How can an antibody hold a helical surface where an exposed tryptophan and an isoleucine lie among amides and charges of both signs? It must cover the nonpolar patches while giving their polar neighbours suitable partners. This is the problem posed by a contact-dependent growth inhibition system immunity protein from Serratia.

Target sequence: MMQEYPLLDNLMGGYFNQDADLISGSTELEGMIDYYLQGASENLLWGLLEEMNNFQIAHAADLDVAFAERYPSESDVSPVKEFLDIFRQRIKAKLA

Starting antibody Fv: VH: EVQLQESGPSLVKPSQTLSLTCSVTGDSITNGIWSWIRKFPGNKLEYMGYIGDPRVIYYHPSLKSRISITRDTSKNQHYLQLSSVTTEDTATYYCANPFKGYWGEGTLVTVSA VL: DIVLTQSPATLSVTPGDSVSLSCRASQSVDDFLHWYQQKSHESPRLLIKYASILASGIPSRFSGSGSGTDFTLSINSVETEDFGMYFCQQSYYRPYTFGGGTKLEIK

Predicted complex (target, then binder):
């Protein structure tokens, strides 16, 4: 069975796509993340943290390749490790 | 002030189903994740699982065949069911939202013939 | 499963001493490491979340540090109410796991 990442899929498809700067009103990664966080519930953010952790652990040896293969039409966020680190830090701050 | 209270039997026979209720006041169980954690004799803690949104449910793999965590949002309660119990399931059972620092008082459940 | 190993198992101190408790993970948990206190006949109490963030209502004599696999809980000038069990817990990868605990006791 393929692992499912519905929250991560929705994040990438809905917010980190070819129109990300238009959607968020920002050309900065952190501004794009903060825009997403404005509308996200605690349940959503907690689940997203788990999916990001699980994806990174499952693809520790090939994270950038695996992420690009799953999200080939979405924003290029490589290095993916740094993208996830920044995102998780902002989520944790909002959840704190 | 958020309060969590476990309720249910303190003695269960082997092969039966353990059923516990967590009653929550001061916060809605629709906010965040709500967990069951047990403490075995000897101070070993096990994170049994949690429920958040109806689609956000997790069970410890060693328990997956016998555990069910459910909720009733109208009563602001969540529930643990653990089937086919053995004496190795004897523990103090806590309901919790540990990431917010909310813990119930805990209830000792003894599995004994 | 990620194993958390706490050391020492027991730490005997006099009130006023400063102490450090260790938690080591079998693989990286980044900073998804939390610390709890549990006194006799009480529920666990959250002290530190995400390795270093002091939980609401926790005295500033408690602090946490570390990332990856090595984590430390520090208590500056231990008070009599601090005696009890201390557990670390990781939330980086399922199943979430706890350490075996450190007992802080009066010397």
């Amino acid at each position: 069975m393929m692992q499912e990442y519905p929250l991560l899929d929705n994040l990438m498809g809905g917010y980190f796509n070819q129109d990300a700067d238009l959607i968020s009103g920002s050309t900065e990664l952190e501004g794009m993340i903060d825009y997403y966080l404005q509308g996200a519930s605690e349940n959503l953010l907690w689940g997203l943290l788990e999916e990001m952790n699980n994806f990174q652990i499952a693809h520790a040896a090939d994270l950038d390749v695996a992420f690009a293969e799953r999200y080939p039409s979405e924003s290029d966020v490589s290095p993916v490790k740094e993208f996830l680190d920044i995102f998780r830090q902002r989520i944790k701050a909002k959840l704190a | 002030e958020v309060q969590l209270q476990e309720s249910g039997p303190s003695l269960v026979k082997p092969s039966q189903t353990l059923s516990l209720t967590c009653s929550v006041t001061g916060d809605s169980i629709t906010n965040g994740i709500w967990s069951w954690i047990r403490k075995f004799p000897g101070n070993k803690l096990e994170y049994m699982g949690y429920i958040g949104d109806p689609r956000v449910i997790y069970y410890h793999p060693s328990l997956k065949s016998r555990i069910s965590i459910t909720r009733d949002t109208s009563k602001n309660q969540h529930y643990l069911q653990l089937s086919s119990v053995t004496t190795e399931d004897t523990a103090t059972y806590y309901c919790a939202n540990p990431f917010k620092g909310y813990w119930g008082e805990g209830t000792l459940v003894t599995v004994s013939a | 499963d990620i194993v958390l190993t706490q050391s020492p198992a027991t730490l005997s101190v006099t009130p006023g001493d400063s102490v450090s408790l260790s938690c080591r993970a079998s693989q990286s948990v980044d900073d998804f490491l939390h610390w709890y206190q549990q006194k006799s006949h009480e529920s666990p109490r959250l002290l530190i979340k995400y390795a270093s963030i002091l939980a609401s209502g926790i005295p500033s004599r408690f602090s946490g540090s570390g990332s990856g696999t090595d984590f430390t809980l520090s208590i500056n000038s231990v008070e009599t109410e601090d005696f009890g069990m201390y557990f670390c817990q990781q939330s980086y990868y399922r199943p979430y796991t706890f350490g075996g605990g450190t007992k802080l006791e009066i010397k």

All structures, and all judgments of how a change affects binding, are computed rather than measured. Numbering runs sequentially along each chain, without an antibody scheme.

Initially, heavy-chain Ile33 and Tyr50 and light-chain Tyr96 surround target Trp46. Salt bridges join heavy-chain Lys100 to target Glu42, light-chain Arg94 to target Glu50, and light-chain Asp31 to target Lys92. Each variant is built from, and compared with, the best design so far, called the reference.

## Variant 1

What follows from heavy-chain I33Y and F99H with light-chain D30E and Y92F?

Predicted binding is improved, and all four replacements are kept. Heavy-chain Tyr33 still lies against target Trp46 and adds a hydrogen bond to the target's Gly47 backbone. Heavy-chain His99 meets the tryptophan more fully than phenylalanine does, although heavy-chain Tyr50 loses contact with it.

Light-chain Glu30 remains near the like charge of target Asp85, but its longer side chain reaches target Gln56, Lys81 and Arg88. Light-chain Phe92 stays against target Asn53 and Ile57, losing a backbone hydrogen bond to the former. The gains presumably outweigh the losses, but no single replacement can be credited.

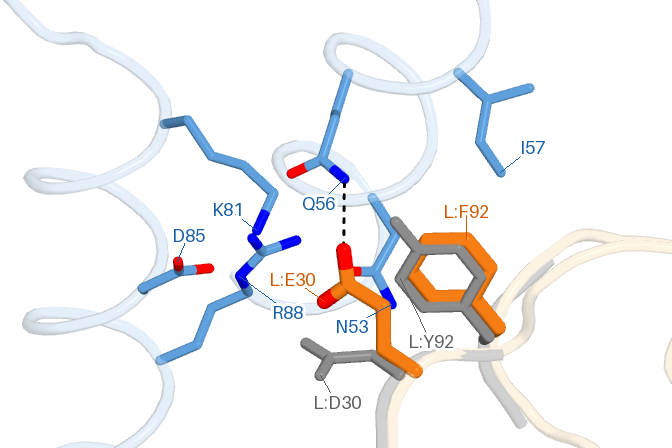
Light-chain Y92F and D30E are shown with old side chains gray, new ones orange, and target Asn53, Gln56, Ile57, Lys81, Asp85 and Arg88 blue. Each close-up shows one of several predicted models, with close polar atoms joined by dashes; a bond that most other predictions lack is treated as absent in the text.

## Variant 2

How do light-chain E30W, Y50R and F92Y fare?

Predicted affinity decreases sharply, and no reliable complex emerges. Tryptophan cannot reproduce the glutamate's salt bridges, while arginine would put positive charge where tyrosine rests against target Trp46 and Lys92. Either could contribute, as could the restored hydroxyl at light-chain position 92.

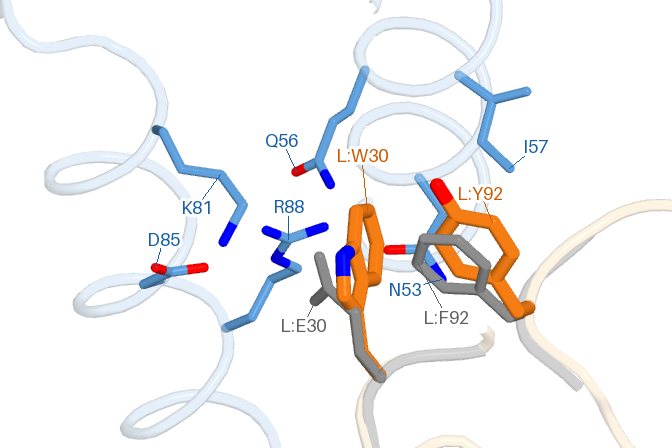
Light-chain E30W and F92Y are overlaid on the reference pose near target Asn53, Ile57, Lys81 and Arg88.

## Variant 3

What does heavy-chain N31L do alone?

It improves predicted binding and joins the reference. In this first heavy-chain loop, both asparagine and leucine only graze target Asn43, so the contacts do not explain the gain.

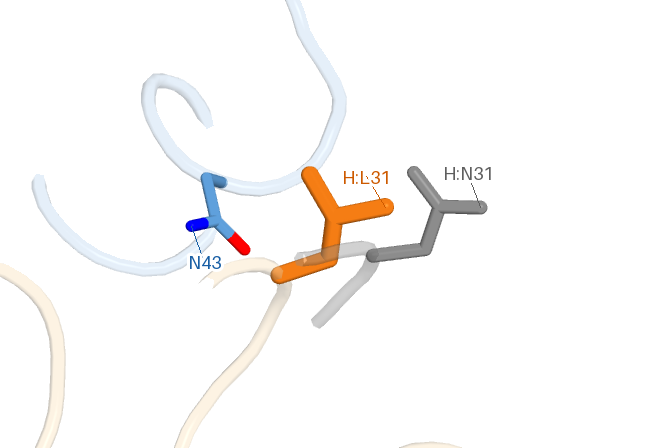
Heavy-chain N31L appears beside target Asn43.

## Variant 4

What happens with D53G in the second heavy-chain loop?

Predicted binding is greatly reduced, so the reference stands. The aspartate makes only marginal contact with target Asn43, yet the variant has no dependable pose. Glycine may alter the loop's shape in this particular sequence, but the contacts offer no clear cause.

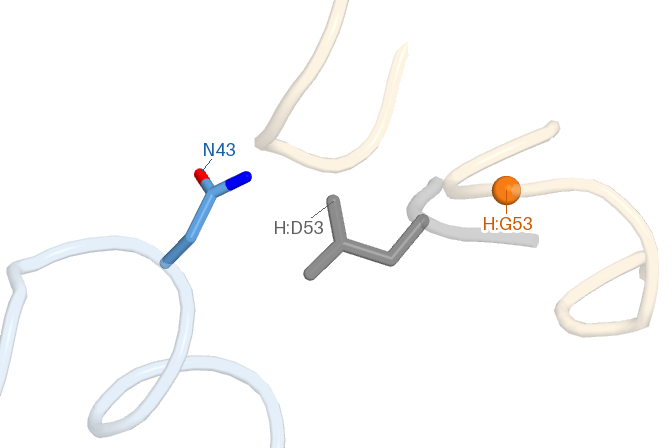
Heavy-chain D53G is placed on the reference pose near target Asn43.

## Variant 5

How does the design respond to heavy-chain Y33R with light-chain F32H?

Predicted affinity decreases greatly, and neither is kept. The tyrosine covers target Trp46 and Gly47, and the phenylalanine meets target Asn53. More polar replacements may give up useful packing, though the variant's placement is too uncertain to show this.

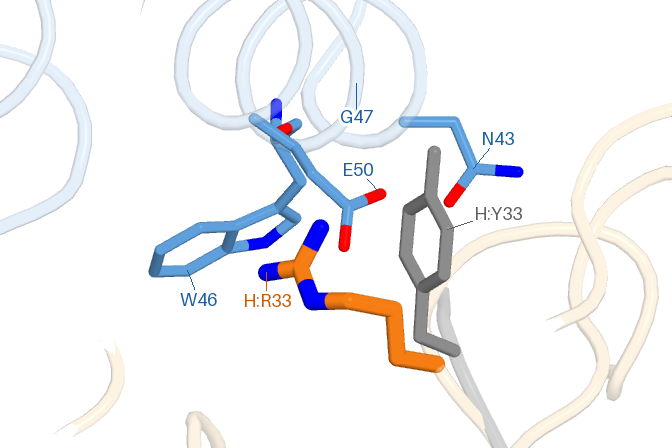
Heavy-chain Y33R is overlaid on the reference pose among target Asn43, Trp46, Gly47 and Glu50.

## Variant 6

What is the effect of heavy-chain Y50E?

Predicted binding is reduced, and the tyrosine stays. It both touches and hydrogen-bonds to target Glu50, whereas glutamate sets one negative charge beside another. That exchange probably costs more than is gained elsewhere, where light-chain Asp31 and Phe32 newly reach target Gln89 and Arg88, respectively.

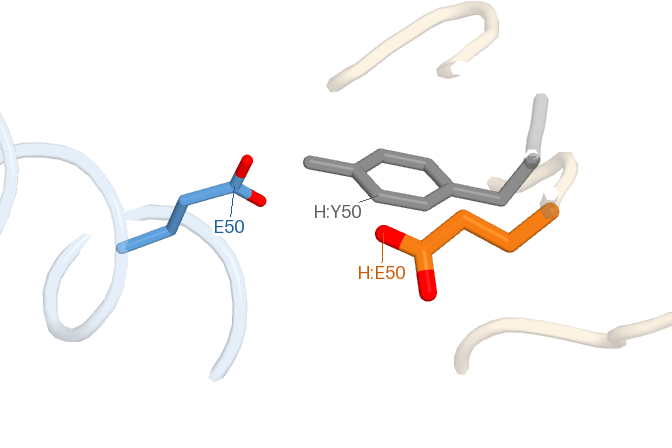
Heavy-chain Y50E appears with target Glu50.

## Variant 7

What comes of light-chain D31E?

A large decrease in predicted affinity leaves the reference in place. The aspartate, in the first light-chain loop, forms a salt bridge with target Lys92. Glutamate keeps the charge but yields no trustworthy pose, suggesting that side-chain length matters here.

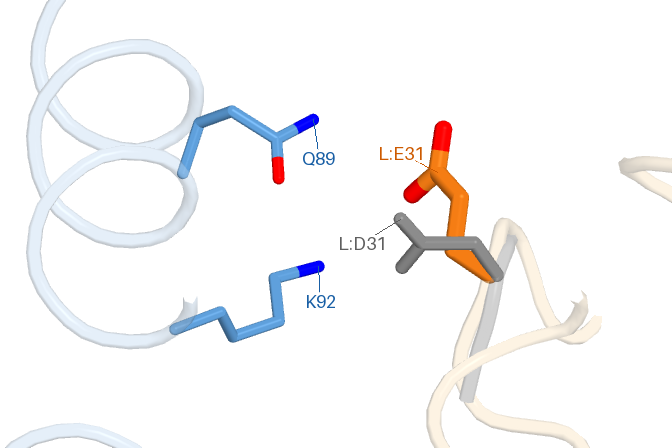
Light-chain D31E is placed on the reference pose beside target Gln89 and Lys92.

## Variant 8

How does Y93G in the third light-chain loop fare?

Predicted affinity increases, and glycine is carried forward. Tyrosine leans on target Ile57, which glycine scarcely reaches. Losing contact does not explain a gain, though the loop may settle more easily without the ring.

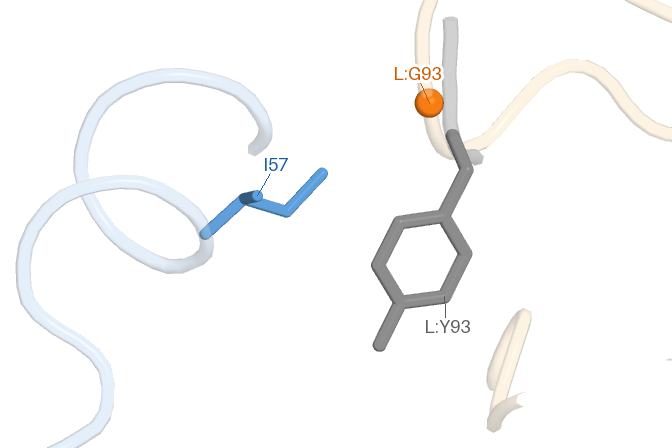
Light-chain Y93G is shown near target Ile57.

## Variant 9

What happens when heavy-chain D53G is paired with light-chain S52T?

Predicted binding is improved, and both enter the reference. Heavy-chain Asp53 by now has a backbone hydrogen bond to target Asn43. That bond disappears, and neighbouring Gly52 forms one instead. Light-chain position 52 has no persistent target contact before or after, and light-chain Glu30 loses its bridge to target Arg88.

The contrast with variant 4 suggests that context matters. Light-chain S52T, the inherited Y93G or uncertainty in the predictions could account for it.

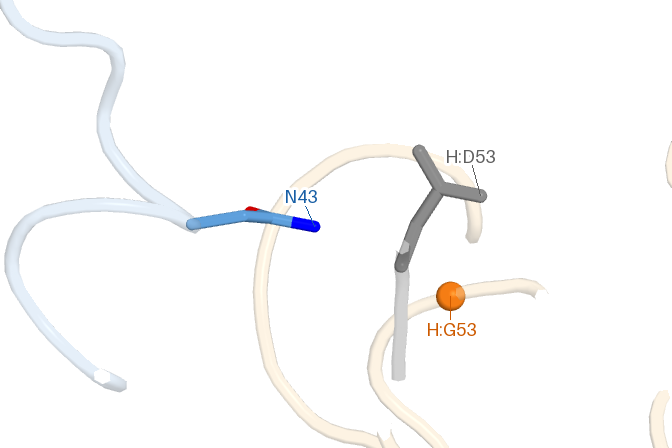
Heavy-chain D53G appears beside target Asn43.

## Variant 10

What results from heavy-chain Y33R with light-chain F32T and F92G?

Predicted binding is much reduced, and the set is dropped. In the reference, the tyrosine lies against target Asn43 and Trp46 and bonds to the target backbone, while the phenylalanines together cover target Asn53, Ile57 and Arg88. Removing these rings plausibly explains why no convincing complex is found.

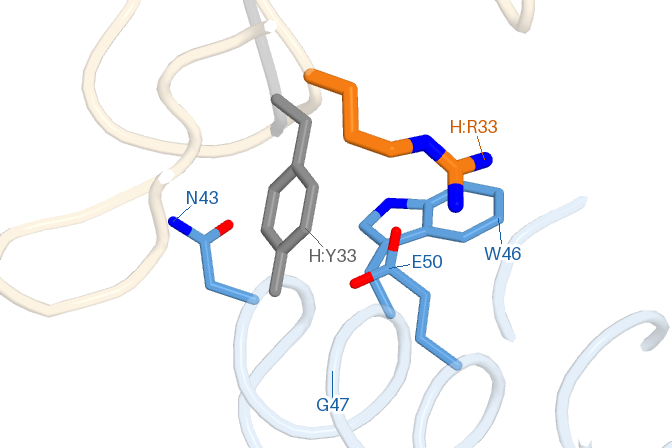
Heavy-chain Y33R is superimposed on the reference pose with target Asn43, Trp46, Gly47 and Glu50.

## Variant 11

What about heavy-chain Y33D with light-chain Q27L, E30Q and F32V?

Predicted affinity decreases steeply, the pose is uncertain, and none is retained. Light-chain Gln27 only brushes target Ile57. Likelier causes are the lost aromatic cover over target Trp46, Asn53 and Arg88, and the lost charge opposite target Lys81.

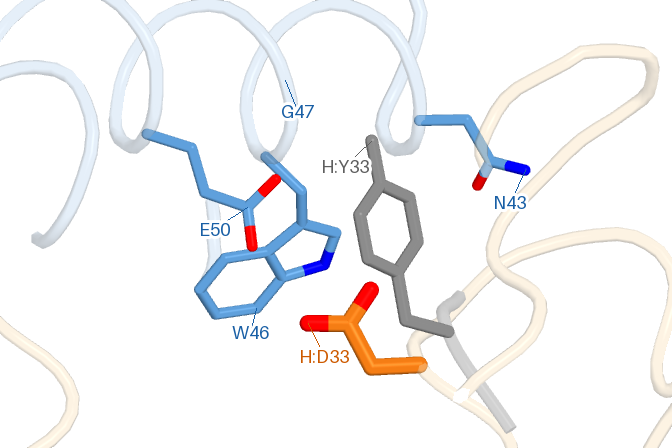
Heavy-chain Y33D is overlaid on the reference pose near target Asn43, Trp46, Gly47 and Glu50.

## Variant 12

How do heavy-chain G52I and H99V combine with light-chain F92Y?

They strongly reduce predicted binding and are discarded. Without a reliable pose, the reasons are conjectural. Isoleucine may crowd the backbone approach to target Asn43, valine lacks histidine's flat face for target Trp46, and tyrosine adds a hydroxyl to the ring beside target Asn53 and Ile57.

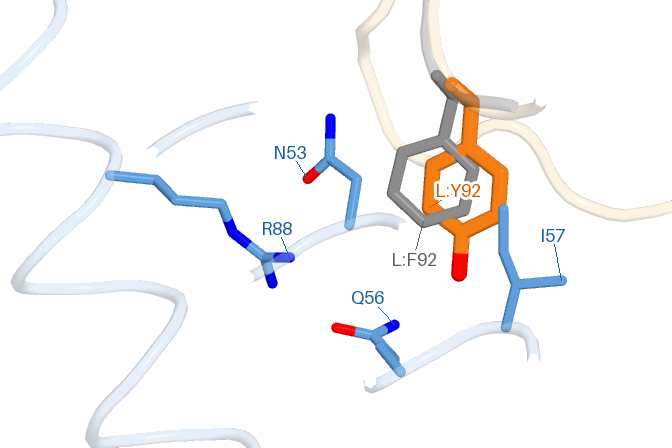
Light-chain F92Y is placed on the reference pose among target Asn53, Gln56, Ile57 and Arg88.

## Variant 13

What does heavy-chain P54E do?

Predicted binding is essentially unchanged, so the reference keeps proline. Neither residue consistently contacts the target. Heavy-chain Tyr33 loses its packing against target Asn43 and its hydrogen bonds to the target backbone, which suggests that these are dispensable.

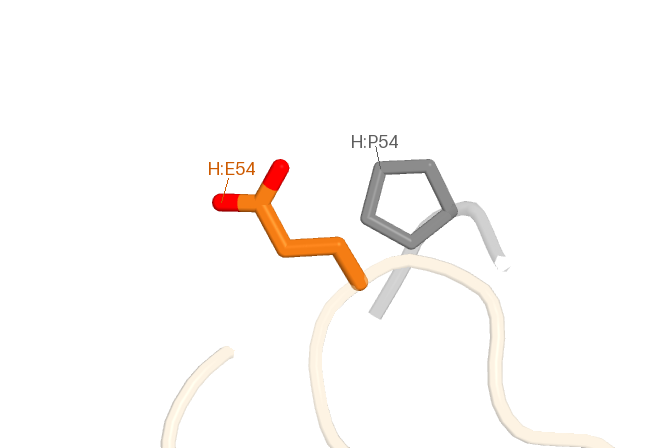
Heavy-chain P54E is shown with no target residue near enough to draw.

## Variant 14

What follows from heavy-chain L31I, G32F and Y50F with light-chain Y96Q?

Predicted affinity decreases markedly, with no dependable pose, and the reference holds. Both tyrosines hydrogen-bond to target Glu50, which phenylalanine cannot do and glutamine may not reach. A bulky replacement for heavy-chain Gly32 could also disturb its backbone bond to target Asn43. Heavy-chain Leu31 makes only glancing contacts, leaving its role unclear.

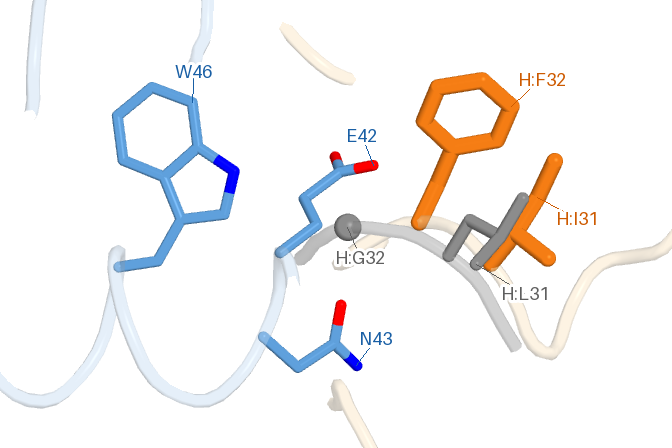
Heavy-chain G32F and L31I are overlaid on the reference pose beside target Glu42, Asn43 and Trp46.

## Variant 15

How does heavy-chain Y33W fare alongside light-chain E30D and R94K?

Predicted binding is greatly reduced, and all three are set aside. Tryptophan spreads over target Trp46, Gly47 and Glu50 but lacks tyrosine's bonds to the backbone. Aspartate loses the hydrogen bond to target Gln56 while bridging target Lys81 and Arg88. Lysine pairs with target Glu50, which the reference arginine hardly meets. These plausible contacts do not explain so large a decline.

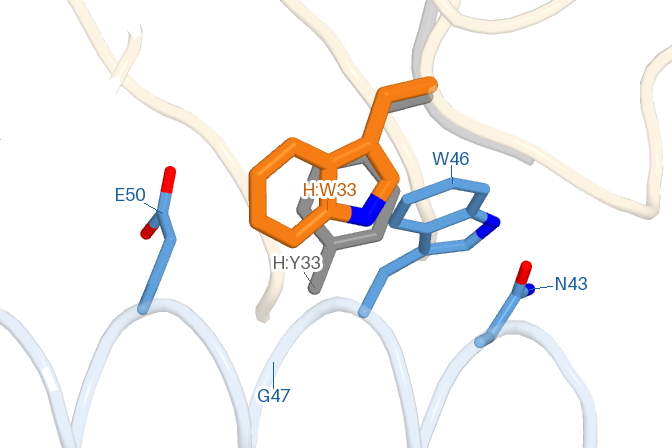
Heavy-chain Y33W appears among target Asn43, Trp46, Gly47 and Glu50.

## Variant 16

What results from heavy-chain P54E and R55G with light-chain A55E?

Predicted affinity increases, and all three are adopted. Unlike proline, heavy-chain Glu54 rests against target Asn43 and hydrogen-bonds to it. Position 55 of either antibody chain has no lasting target contact before or after. Light-chain Arg94 gains packing against target Glu50, while heavy-chain Tyr33 loses the same contacts as in variant 13.

Since P54E alone is neutral, its companions appear to matter. The adjacent glycine may let the loop turn the glutamate toward the target.

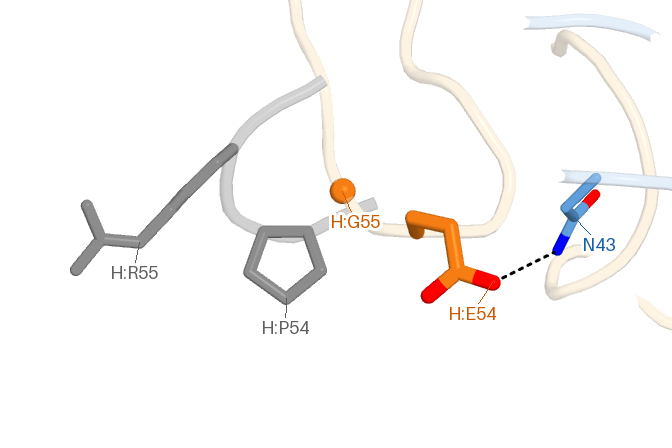
Heavy-chain P54E and R55G are shown near target Asn43, with the earlier antibody laid onto the new pose.

## What the predictions favor

Variant 16 is the best design overall, with predicted binding greatly improved over the start. It carries heavy-chain N31L, I33Y, D53G, P54E, R55G and F99H, and light-chain D30E, S52T, A55E, Y92F and Y93G.

Final sequence: VH: EVQLQESGPSLVKPSQTLSLTCSVTGDSITLGYWSWIRKFPGNKLEYMGYIGGEGVIYYHPSLKSRISITRDTSKNQHYLQLSSVTTEDTATYYCANPHKGYWGEGTLVTVSA VL: DIVLTQSPATLSVTPGDSVSLSCRASQSVEDFLHWYQQKSHESPRLLIKYATILESGIPSRFSGSGSGTDFTLSINSVETEDFGMYFCQQSFGRPYTFGGGTKLEIK

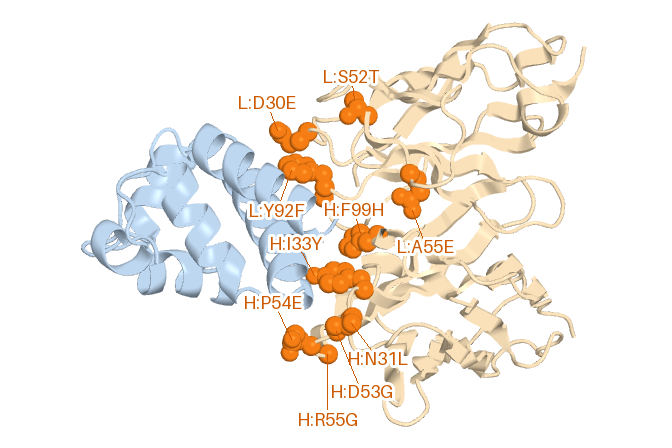
The final complex shows the target in pale blue, the antibody in pale orange, and side chains changed from the start as orange spheres.

The predictions favor rings against the helices: heavy-chain Tyr33 and His99 at target Trp46, light-chain Phe32 and Phe92 around target Asn53, and light-chain Tyr50 at target Lys92. Target Glu50 is served by hydroxyls from heavy-chain Tyr33 and Tyr50 and light-chain Tyr96, plus the charge of light-chain Arg94. Target Asn43 takes hydrogen bonds from heavy-chain Glu54 and the backbones of heavy-chain Thr30 and Gly32.

They also favor opposite charges with suitable reach: heavy-chain Lys100 for target Glu42, light-chain Glu30 for target Lys81, and the shorter light-chain Asp31 for target Lys92. Leucine is preferred over asparagine at heavy-chain position 31, and glycine over tyrosine at light-chain position 93.

The clearest things to avoid are an acid facing target Glu50 and a longer acid at light-chain position 31. Stripping away the central rings or enlarging heavy-chain Gly32 and Gly52 also looks unfavorable, although that evidence comes only from combined replacements.